Reshaping a nanobody against YwzG

A proline sits in a loop of the bacterial DNA-binding protein YwzG, between a helix and a patch of beta strands, and the starting nanobody gathers its CDR3 around it. Every structure and binding verdict here comes from computation rather than experiment. Numbering runs sequentially along each chain, without an antibody scheme.

Target: MPKPKNDVLQGTLTLLVLRALEAAGPLHGYAITSHIQRVSADLLRVEEGSLYPALHRMEDEGWLRSAWGTTEKNRQARFYSLTAEGRRQLGVERESWARLTKGVGRALRYT

Starting nanobody: EVQLLESGGGLVQAGDSLRLSCAASGRTFGIYTMGWFRQAPGKEREFVAAINWSGGSTYYADSVKGRFTISRDNAKNTVYLQMNSLKPEDTAIYYCAAGNFRNDYFIRDPQWYEYWGQGTQVTVSS

Computed backbone of the complex, before any changes:
Amino acid sequence: MPKPKNDVLQGTLTLLVLRALEAAGPLHGYAITSHIQRVSADLLRVEEGSLYPALHRMEDEGWLRSAWGTTEKNRQARFYSLTAEGRRQLGVERESWARLTKGVGRALRYT
Amino acid sequence: EVQLLESGGGLVQAGDSLRLSCAASGRTFGIYTMGWFRQAPGKEREFVAAINWSGGSTYYADSVKGRFTISRDNAKNTVYLQMNSLKPEDTAIYYCAAGNFRNDYFIRDPQWYEYWGQGTQVTVSS
Repeated sequence: MPKPKNDVLQGTLTLLVLRALEAAGPLHGYAITSHIQRVSADLLRVEEGSLYPALHRMEDEGWLRSAWGTTEKNRQARFYSLTAEGRRQLGVERESWARLTKGVGRALRYT
Repeated sequence: EVQLLESGGGLVQAGDSLRLSCAASGRTFGIYTMGWFRQAPGKEREFVAAINWSGGSTYYADSVKGRFTISRDNAKNTVYLQMNSLKPEDTAIYYCAAGNFRNDYFIRDPQWYEYWGQGTQVTVSS
């Protein structure tokens, strides 16, 4: 049987984007998805249809800022970086993820 | 959160040296690339120097290369700008800035630095 598609759940996408920008920003959109795929050893993939709406929402929340810039290959792209508010939100998202994974782990071990 | 406070500015004569310091408050100083920018009256803020978060790479504006040296001391949460052979053209308010850079592509661009100090005046007389 083919494996399920490894699409990132919406609830985790915010966490992963914030972390990618903390670790390697400023990044354009393709660089963000490439980073997530690489650091997860290809276990996670982010579809373009999920990424850009999330980037828009996160910028509206004030967690990211963006500007046009030129890539290393001399092409224009929109680059995103983490704001101070985004850094605070990353902390919130980390704690939320920790609670979720602890809860799921307990549920999966219940006999 | 980081707060930045510059010191070491003053009035000197051409050819003199000054050392600027920028003290940072906060537990996460070592994650930031640190930069110095300056603004002369009637001009836009311009890049002077930067040192990446690890201290492994330094960057300078052409106008100061060979005369200015940036360094950092993560144990003291401080970045320095050693300014030698000062010229009247170096007269400006000097600002310390911090940004989260892991790639250095935009290191000269002030819009990507998220924290700024209040500035320290450097005046170089004839």

That proline is target Pro26, and binder Phe101, Phe106 and Trp112 all rest against it. Binder Tyr105 reaches the target's Thr70 to Glu72 stretch, while binder Glu1 and Glu114 form salt bridges with target Arg88 and Arg87, respectively. Each step alters the parent sequence, the best design so far, and replacements carry forward only when the variant improves on it.

The first step is R102F+W112Y+E114K, and the predicted verdict is a loss. The variant has no reliable placement on the target. Binder Trp112 had covered target Pro26 and the neighbouring strands, and a lysine at binder position 114 would face target Arg87 with a like charge. Either change could hurt, as could losing binder Arg102.

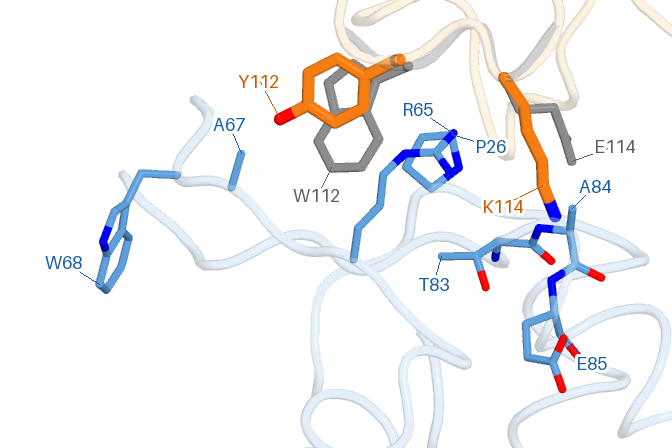
W112Y+E114K overlaid on the parent pose near target Pro26, Arg65, Ala67 and Thr83, with old side chains gray, new ones orange and target residues blue. Dashes in these pictures mark polar contacts in a single prediction; a bond that most other predictions lack is treated as absent in the text.

The R102P+Q111R variant's predicted affinity is lower than that of the parent sequence. Binder Arg102 had leaned on target Ala23 and Ala24, while binder Gln111 only grazed target Arg65 and Ala67. With no trustworthy model of the new complex, the contacts cannot say which replacement is responsible.

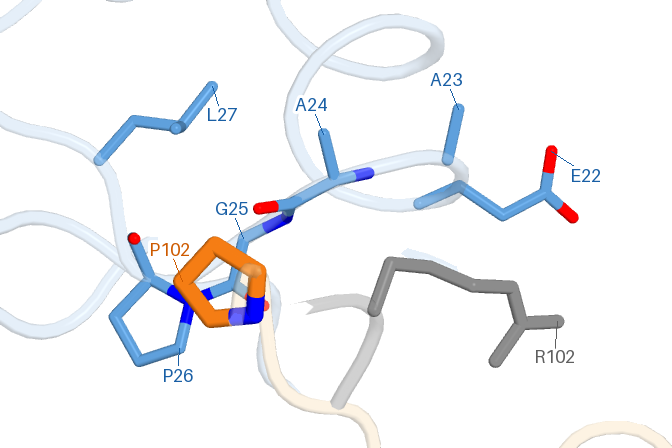
R102P overlaid on the parent pose beside target Glu22 through Leu27.

In this binder, F101M+Y105W+W112E is predicted to reduce binding, and no clear binding mode emerges. Tryptophan lacks the hydroxyl of binder Tyr105, a residue that hydrogen-bonded to the backbone of target Thr70 and Thr71. Glutamate, meanwhile, would bring charge to the largely nonpolar patch beneath binder Trp112.

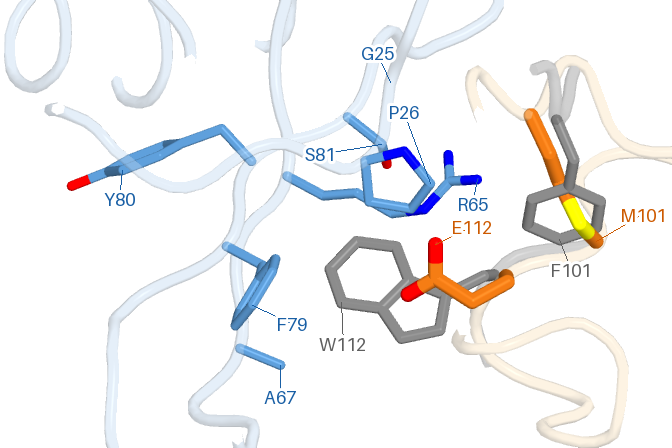
W112E+F101M overlaid on the parent pose near target Pro26, Ala67 and Phe79.

Next comes R102M+N103I+F106K, and the computed verdict is a loss, with the pose uncertain. Isoleucine cannot reproduce the hydrogen bond from binder Asn103 to the backbone of target Pro26. Lysine also seems a poor substitute for binder Phe106 against the rings of target Pro26 and Phe79.

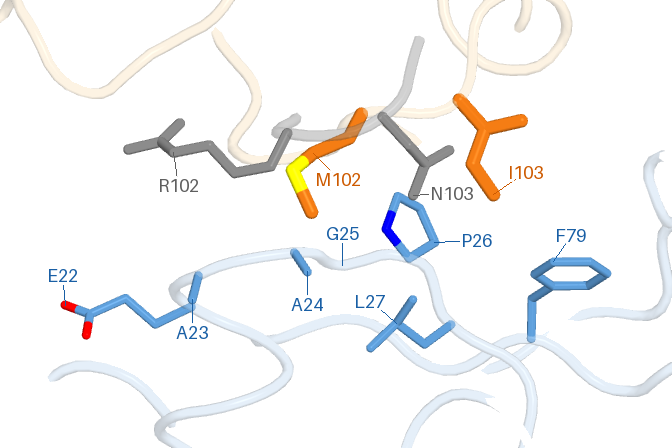
R102M+N103I overlaid on the parent pose near target Ala23, Ala24 and Pro26.

For N103Q+E114R+Y115G, modelled affinity falls below that of the parent sequence, and the nanobody finds no settled position. Binder Tyr115 had only brushed the target. A likelier suspect is the arginine that removes the salt bridge to target Arg87, though glutamine's extra length could also disturb the hydrogen bond at binder position 103.

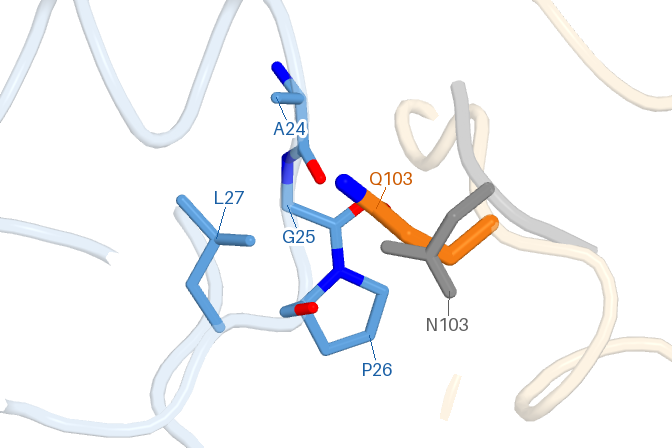
N103Q overlaid on the parent pose beside target Ala24 through Leu27.

Introducing Q111E+E114D is expected to reduce binding. Both new side chains are acidic and would lie near target arginines, yet no convincing complex forms in the model. Aspartate may be too short to reach target Arg87 comfortably, but this pair does not isolate that effect.

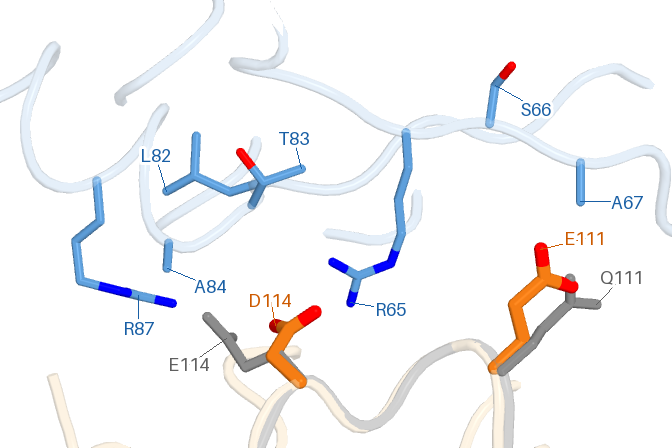
E114D+Q111E overlaid on the parent pose near target Arg65, Ala67 and Arg87.

For Q111R+W112F, the predicted verdict is a gain, and this becomes the parent sequence. Binder Phe112 keeps the packing against target Pro26, Ser66, Ala67 and Ser81, while the backbone hydrogen bond to target Arg65 passes to binder Arg111. Binder Tyr105 gives up its bond to target Thr70 but meets Phe79, and binder Asn100 picks up target Leu21 and Arg87. The smaller ring may let CDR3 settle differently, although neither replacement can claim the credit alone.

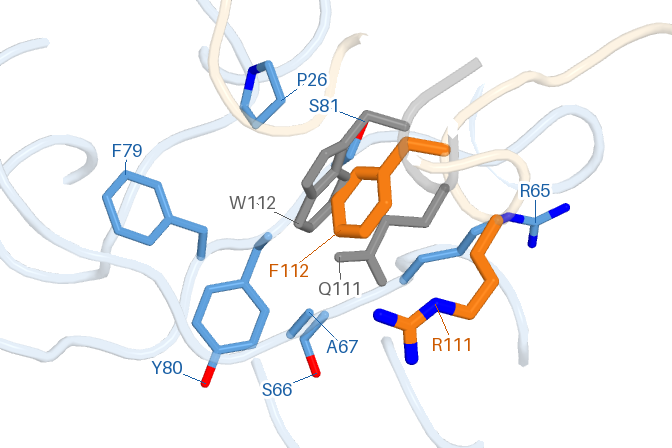
W112F+Q111R against target Pro26, Arg65, Ser66, Ala67 and Ser81.

The F106P+F112E+Y115D variant's computed affinity is far lower than that of the new parent sequence, and its placement is unreliable. In the parent, binder Phe106 lies across target Ala67, Trp68, Gly69 and Phe79, and binder Tyr115 against target Ala84. Removing these rings along with binder Phe112 probably strips away much of the nonpolar packing.

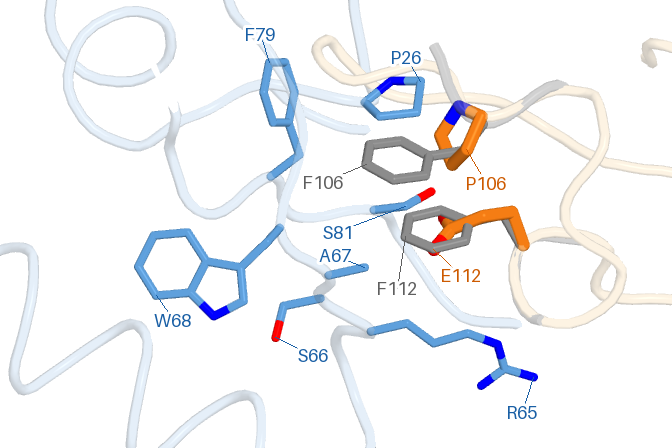
F112E+F106P overlaid on the parent pose near target Pro26, Ala67, Trp68 and Phe79.

In this binder, R102K+Y105W+R111S sharply reduces predicted binding and leaves the pose in doubt. Binder Tyr105 had touched target Phe79 while hydrogen-bonding to the backbone of target Glu72. A bulkier indole may not manage both, and serine would greatly shorten the side chain near target Arg65.

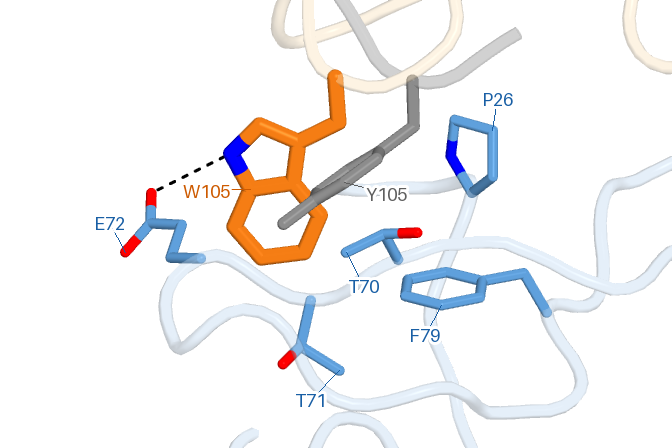
Y105W near target Thr70, Thr71, Glu72 and Phe79.

The next step is R27T+Y32P+Y105P, and the computed verdict is a large loss, with no dependable complex. In CDR1, binder Arg27 had no lasting contact and Tyr32 only skimmed the target's Arg87. Losing the ring of binder Tyr105 is a plausible cause, but either proline could also distort its loop.

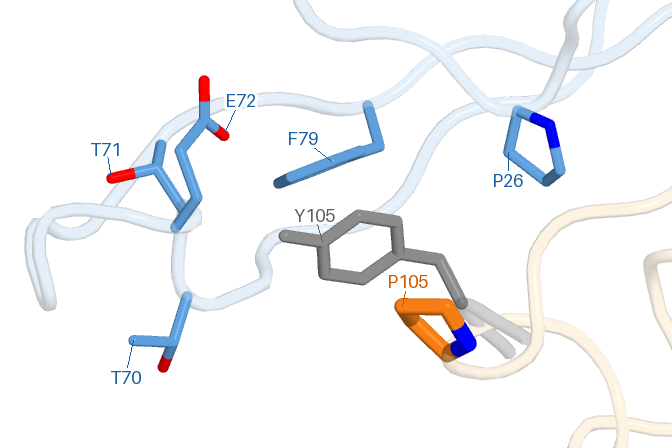
Y105P overlaid on the parent pose near target Thr70, Glu72 and Phe79.

With R102K+F106L, predicted affinity is lower than for the parent sequence. Binder Lys102 preserves arginine's contacts with target Ala23, Ala24 and Gly25. Binder Leu106, however, retains only target Phe79, letting go of Ala67 through Gly69, and binder Asn100 loses target Leu21 and Arg87. This points toward the leucine, which covers less of the strand than a flat ring does.

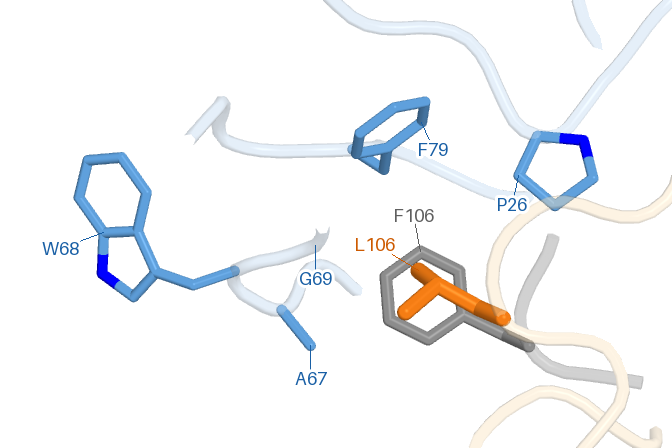
F106L beside target Ala67, Trp68, Gly69 and Phe79.

Making R27F+F112V is predicted to reduce binding greatly, and the variant cannot be placed with confidence. Since binder Arg27 had no steady hold on the target, suspicion falls on the valine. It is hydrophobic, but probably too short to span target Pro26, Ala67 and Ser81 as phenylalanine does.

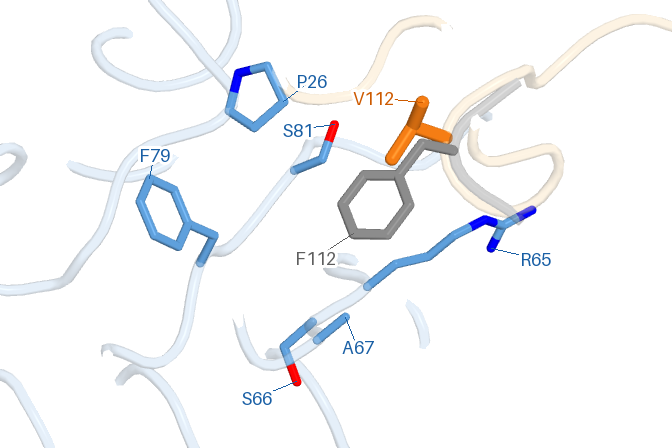
F112V overlaid on the parent pose near target Pro26, Ala67 and Ser81.

For N103Y+R111S, the modelled verdict is a large loss, without a well-defined pose. Binder Asn103 had hydrogen-bonded to the backbone of target Ala24 and Pro26, a close fit that tyrosine is unlikely to copy. Binder Arg111 bonded through its own backbone, so its contacts do not reveal what serine costs.

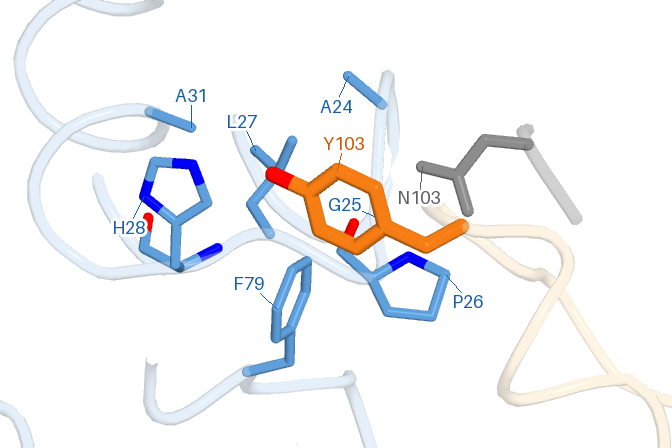
N103Y overlaid on the parent pose near target Ala24, Pro26, Leu27 and His28.

The R102P+N103Y+E114D variant's expected affinity is far below that of the parent sequence, and its binding mode is unresolved. The replacements plausibly disturb the grip on the target's Ala23 to Pro26 segment and the salt bridge to target Arg87 at once. Their separate costs are unknown.

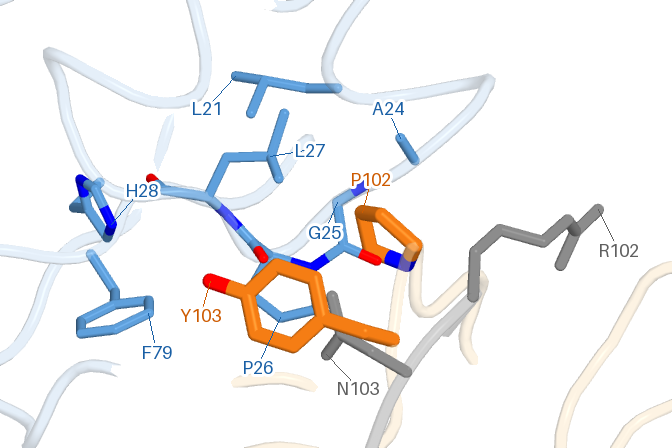
R102P+N103Y overlaid on the parent pose near target Ala24 through His28.

In this binder, F106W+E114S strongly reduces computed binding, and no credible arrangement appears. Serine cannot replace the charge that paired binder Glu114 with target Arg87. Tryptophan may also be too large for the place binder Phe106 occupies beside target Trp68 and Phe79.

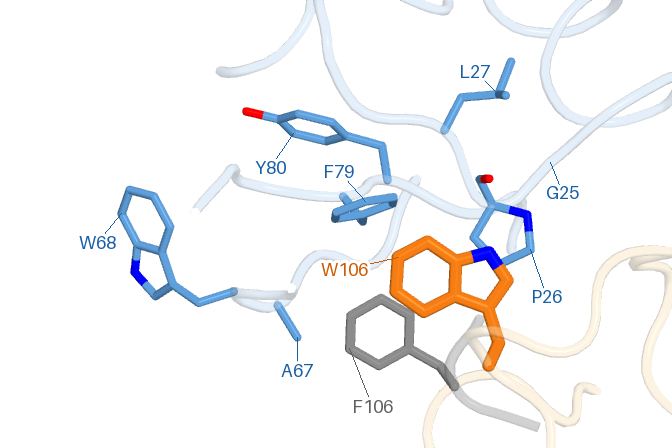
F106W overlaid on the parent pose near target Pro26, Ala67, Trp68 and Phe79.

Next comes R102P+R108P, and the predicted verdict is a large gain, so both enter the parent sequence. The pose shifts. Binder Pro102 nestles against target Gly25 and Pro26, whereas arginine lay on Ala23 and Ala24. Binder Pro108 lightly brushes target Trp68 and Gly69, replacing an arginine with no lasting contact. Binder Tyr105 gains target Leu27, His28 and Thr71, while binder Asn100 releases target Leu21, Glu22 and Arg87.

Prolines restrict the backbone, and these may hold CDR3 in a shape that suits the site. R102P has already appeared in losing combinations, so any benefit it brings seems to depend on its company.

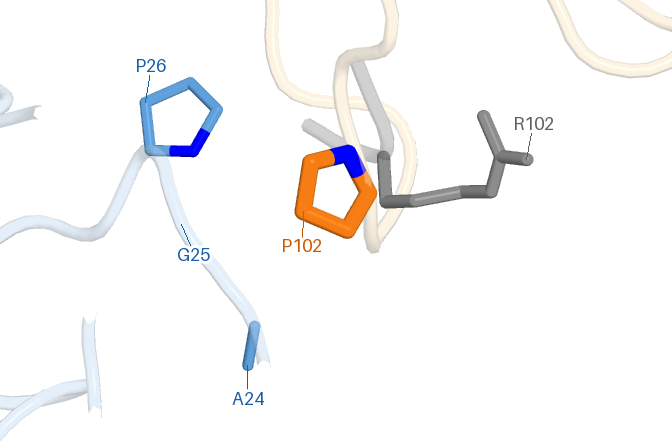
R102P beside target Ala24, Gly25 and Pro26, with the old binder laid onto the new pose.

For F106S+F112D, modelled affinity is far lower than that of the parent sequence, and the pose becomes unreliable. After the shift, binder Phe106 lies against target Thr70, sharing a backbone hydrogen bond, and binder Phe112 covers target Pro26, Arg65 through Ala67, Phe79 and Ser81. Small polar side chains would leave those surfaces uncovered, and burying aspartate is probably costly.

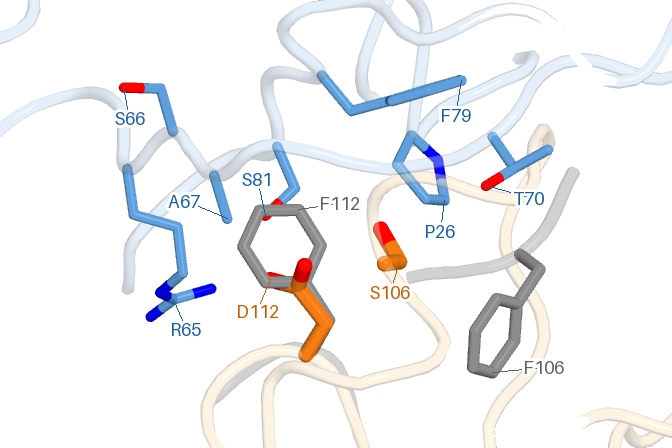
F112D+F106S overlaid on the parent pose near target Pro26, Ala67, Thr70 and Phe79.

Introducing F101W+R111L is predicted to reduce binding. Binder Arg111 had lain along target Arg65 and hydrogen-bonded to the backbone of Ser66, whereas leucine has no side-chain donor and scarcely reaches Arg65. Binder Trp101 still meets target Pro26, but binder Pro102 loses its packing, perhaps crowded by the larger ring. A new contact between binder Phe112 and target Tyr80 apparently does not compensate.

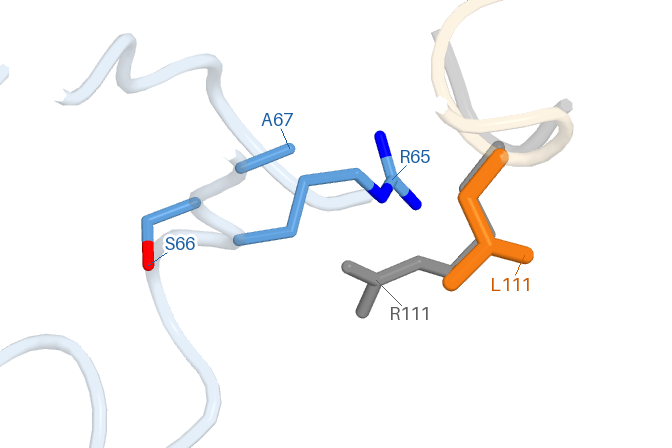
R111L beside target Arg65, Ser66 and Ala67.

For G30S+G99A+N103K, the computed verdict is a gain, and all three are kept. The contacts do not explain it. Binder Ser30 and Ala99, like the glycines before them, make no sustained contact. Binder Asn103 only grazed target Leu27 and Glu72, and the lysine sits near the like charge of target Arg38. Replacing glycines may stiffen the loops, but that is conjecture.

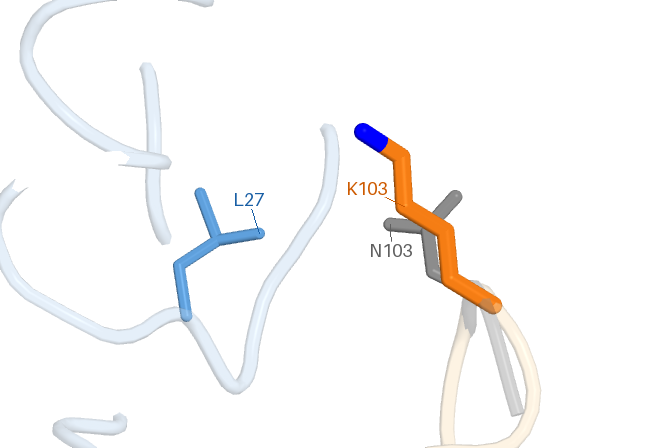
N103K beside target Leu27.

The best design carries G30S+G99A+R102P+N103K+R108P+Q111R+W112F. Its interface is confidently modelled, and it is predicted to bind far better than the starting nanobody.

Final sequence: EVQLLESGGGLVQAGDSLRLSCAASGRTFSIYTMGWFRQAPGKEREFVAAINWSGGSTYYADSVKGRFTISRDNAKNTVYLQMNSLKPEDTAIYYCAAANFPKDYFIPDPRFYEYWGQGTQVTVSS

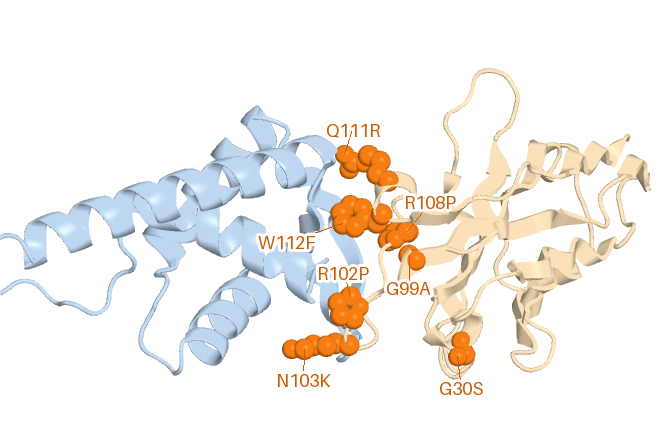
The whole final complex, with the target pale blue, the binder pale orange and side chains that differ from the start as orange spheres.

Against this target, the predictions favor a CDR3 that surrounds target Pro26 and Phe79 with nonpolar side chains. Binder Phe101, Pro102, Ile107 and Phe112 all meet the proline. Phenylalanine at binder position 112 also spans the adjoining strands, and every variant with valine or an acid there fares worse. The models likewise favor keeping binder Tyr105 against target Leu27, His28, Thr71 and Phe79, and binder Phe106 against target Thr70. Along the strand edge, binder Asp109 rests on target Ala67, and binder position 111 seems to want a long hydrogen-bond donor such as arginine to reach target Arg65 and Ser66.

Loop shape appears to matter too, with prolines favored as a pair at binder positions 102 and 108, but not in the combinations that put them at 105 or 106. Because replacements always come in groups, these preferences remain inferences. With that caution, the predictions argue against shrinking or charging the aromatic contacts, enlarging them to tryptophan, or replacing binder Glu114 in poses where it pairs with target Arg87.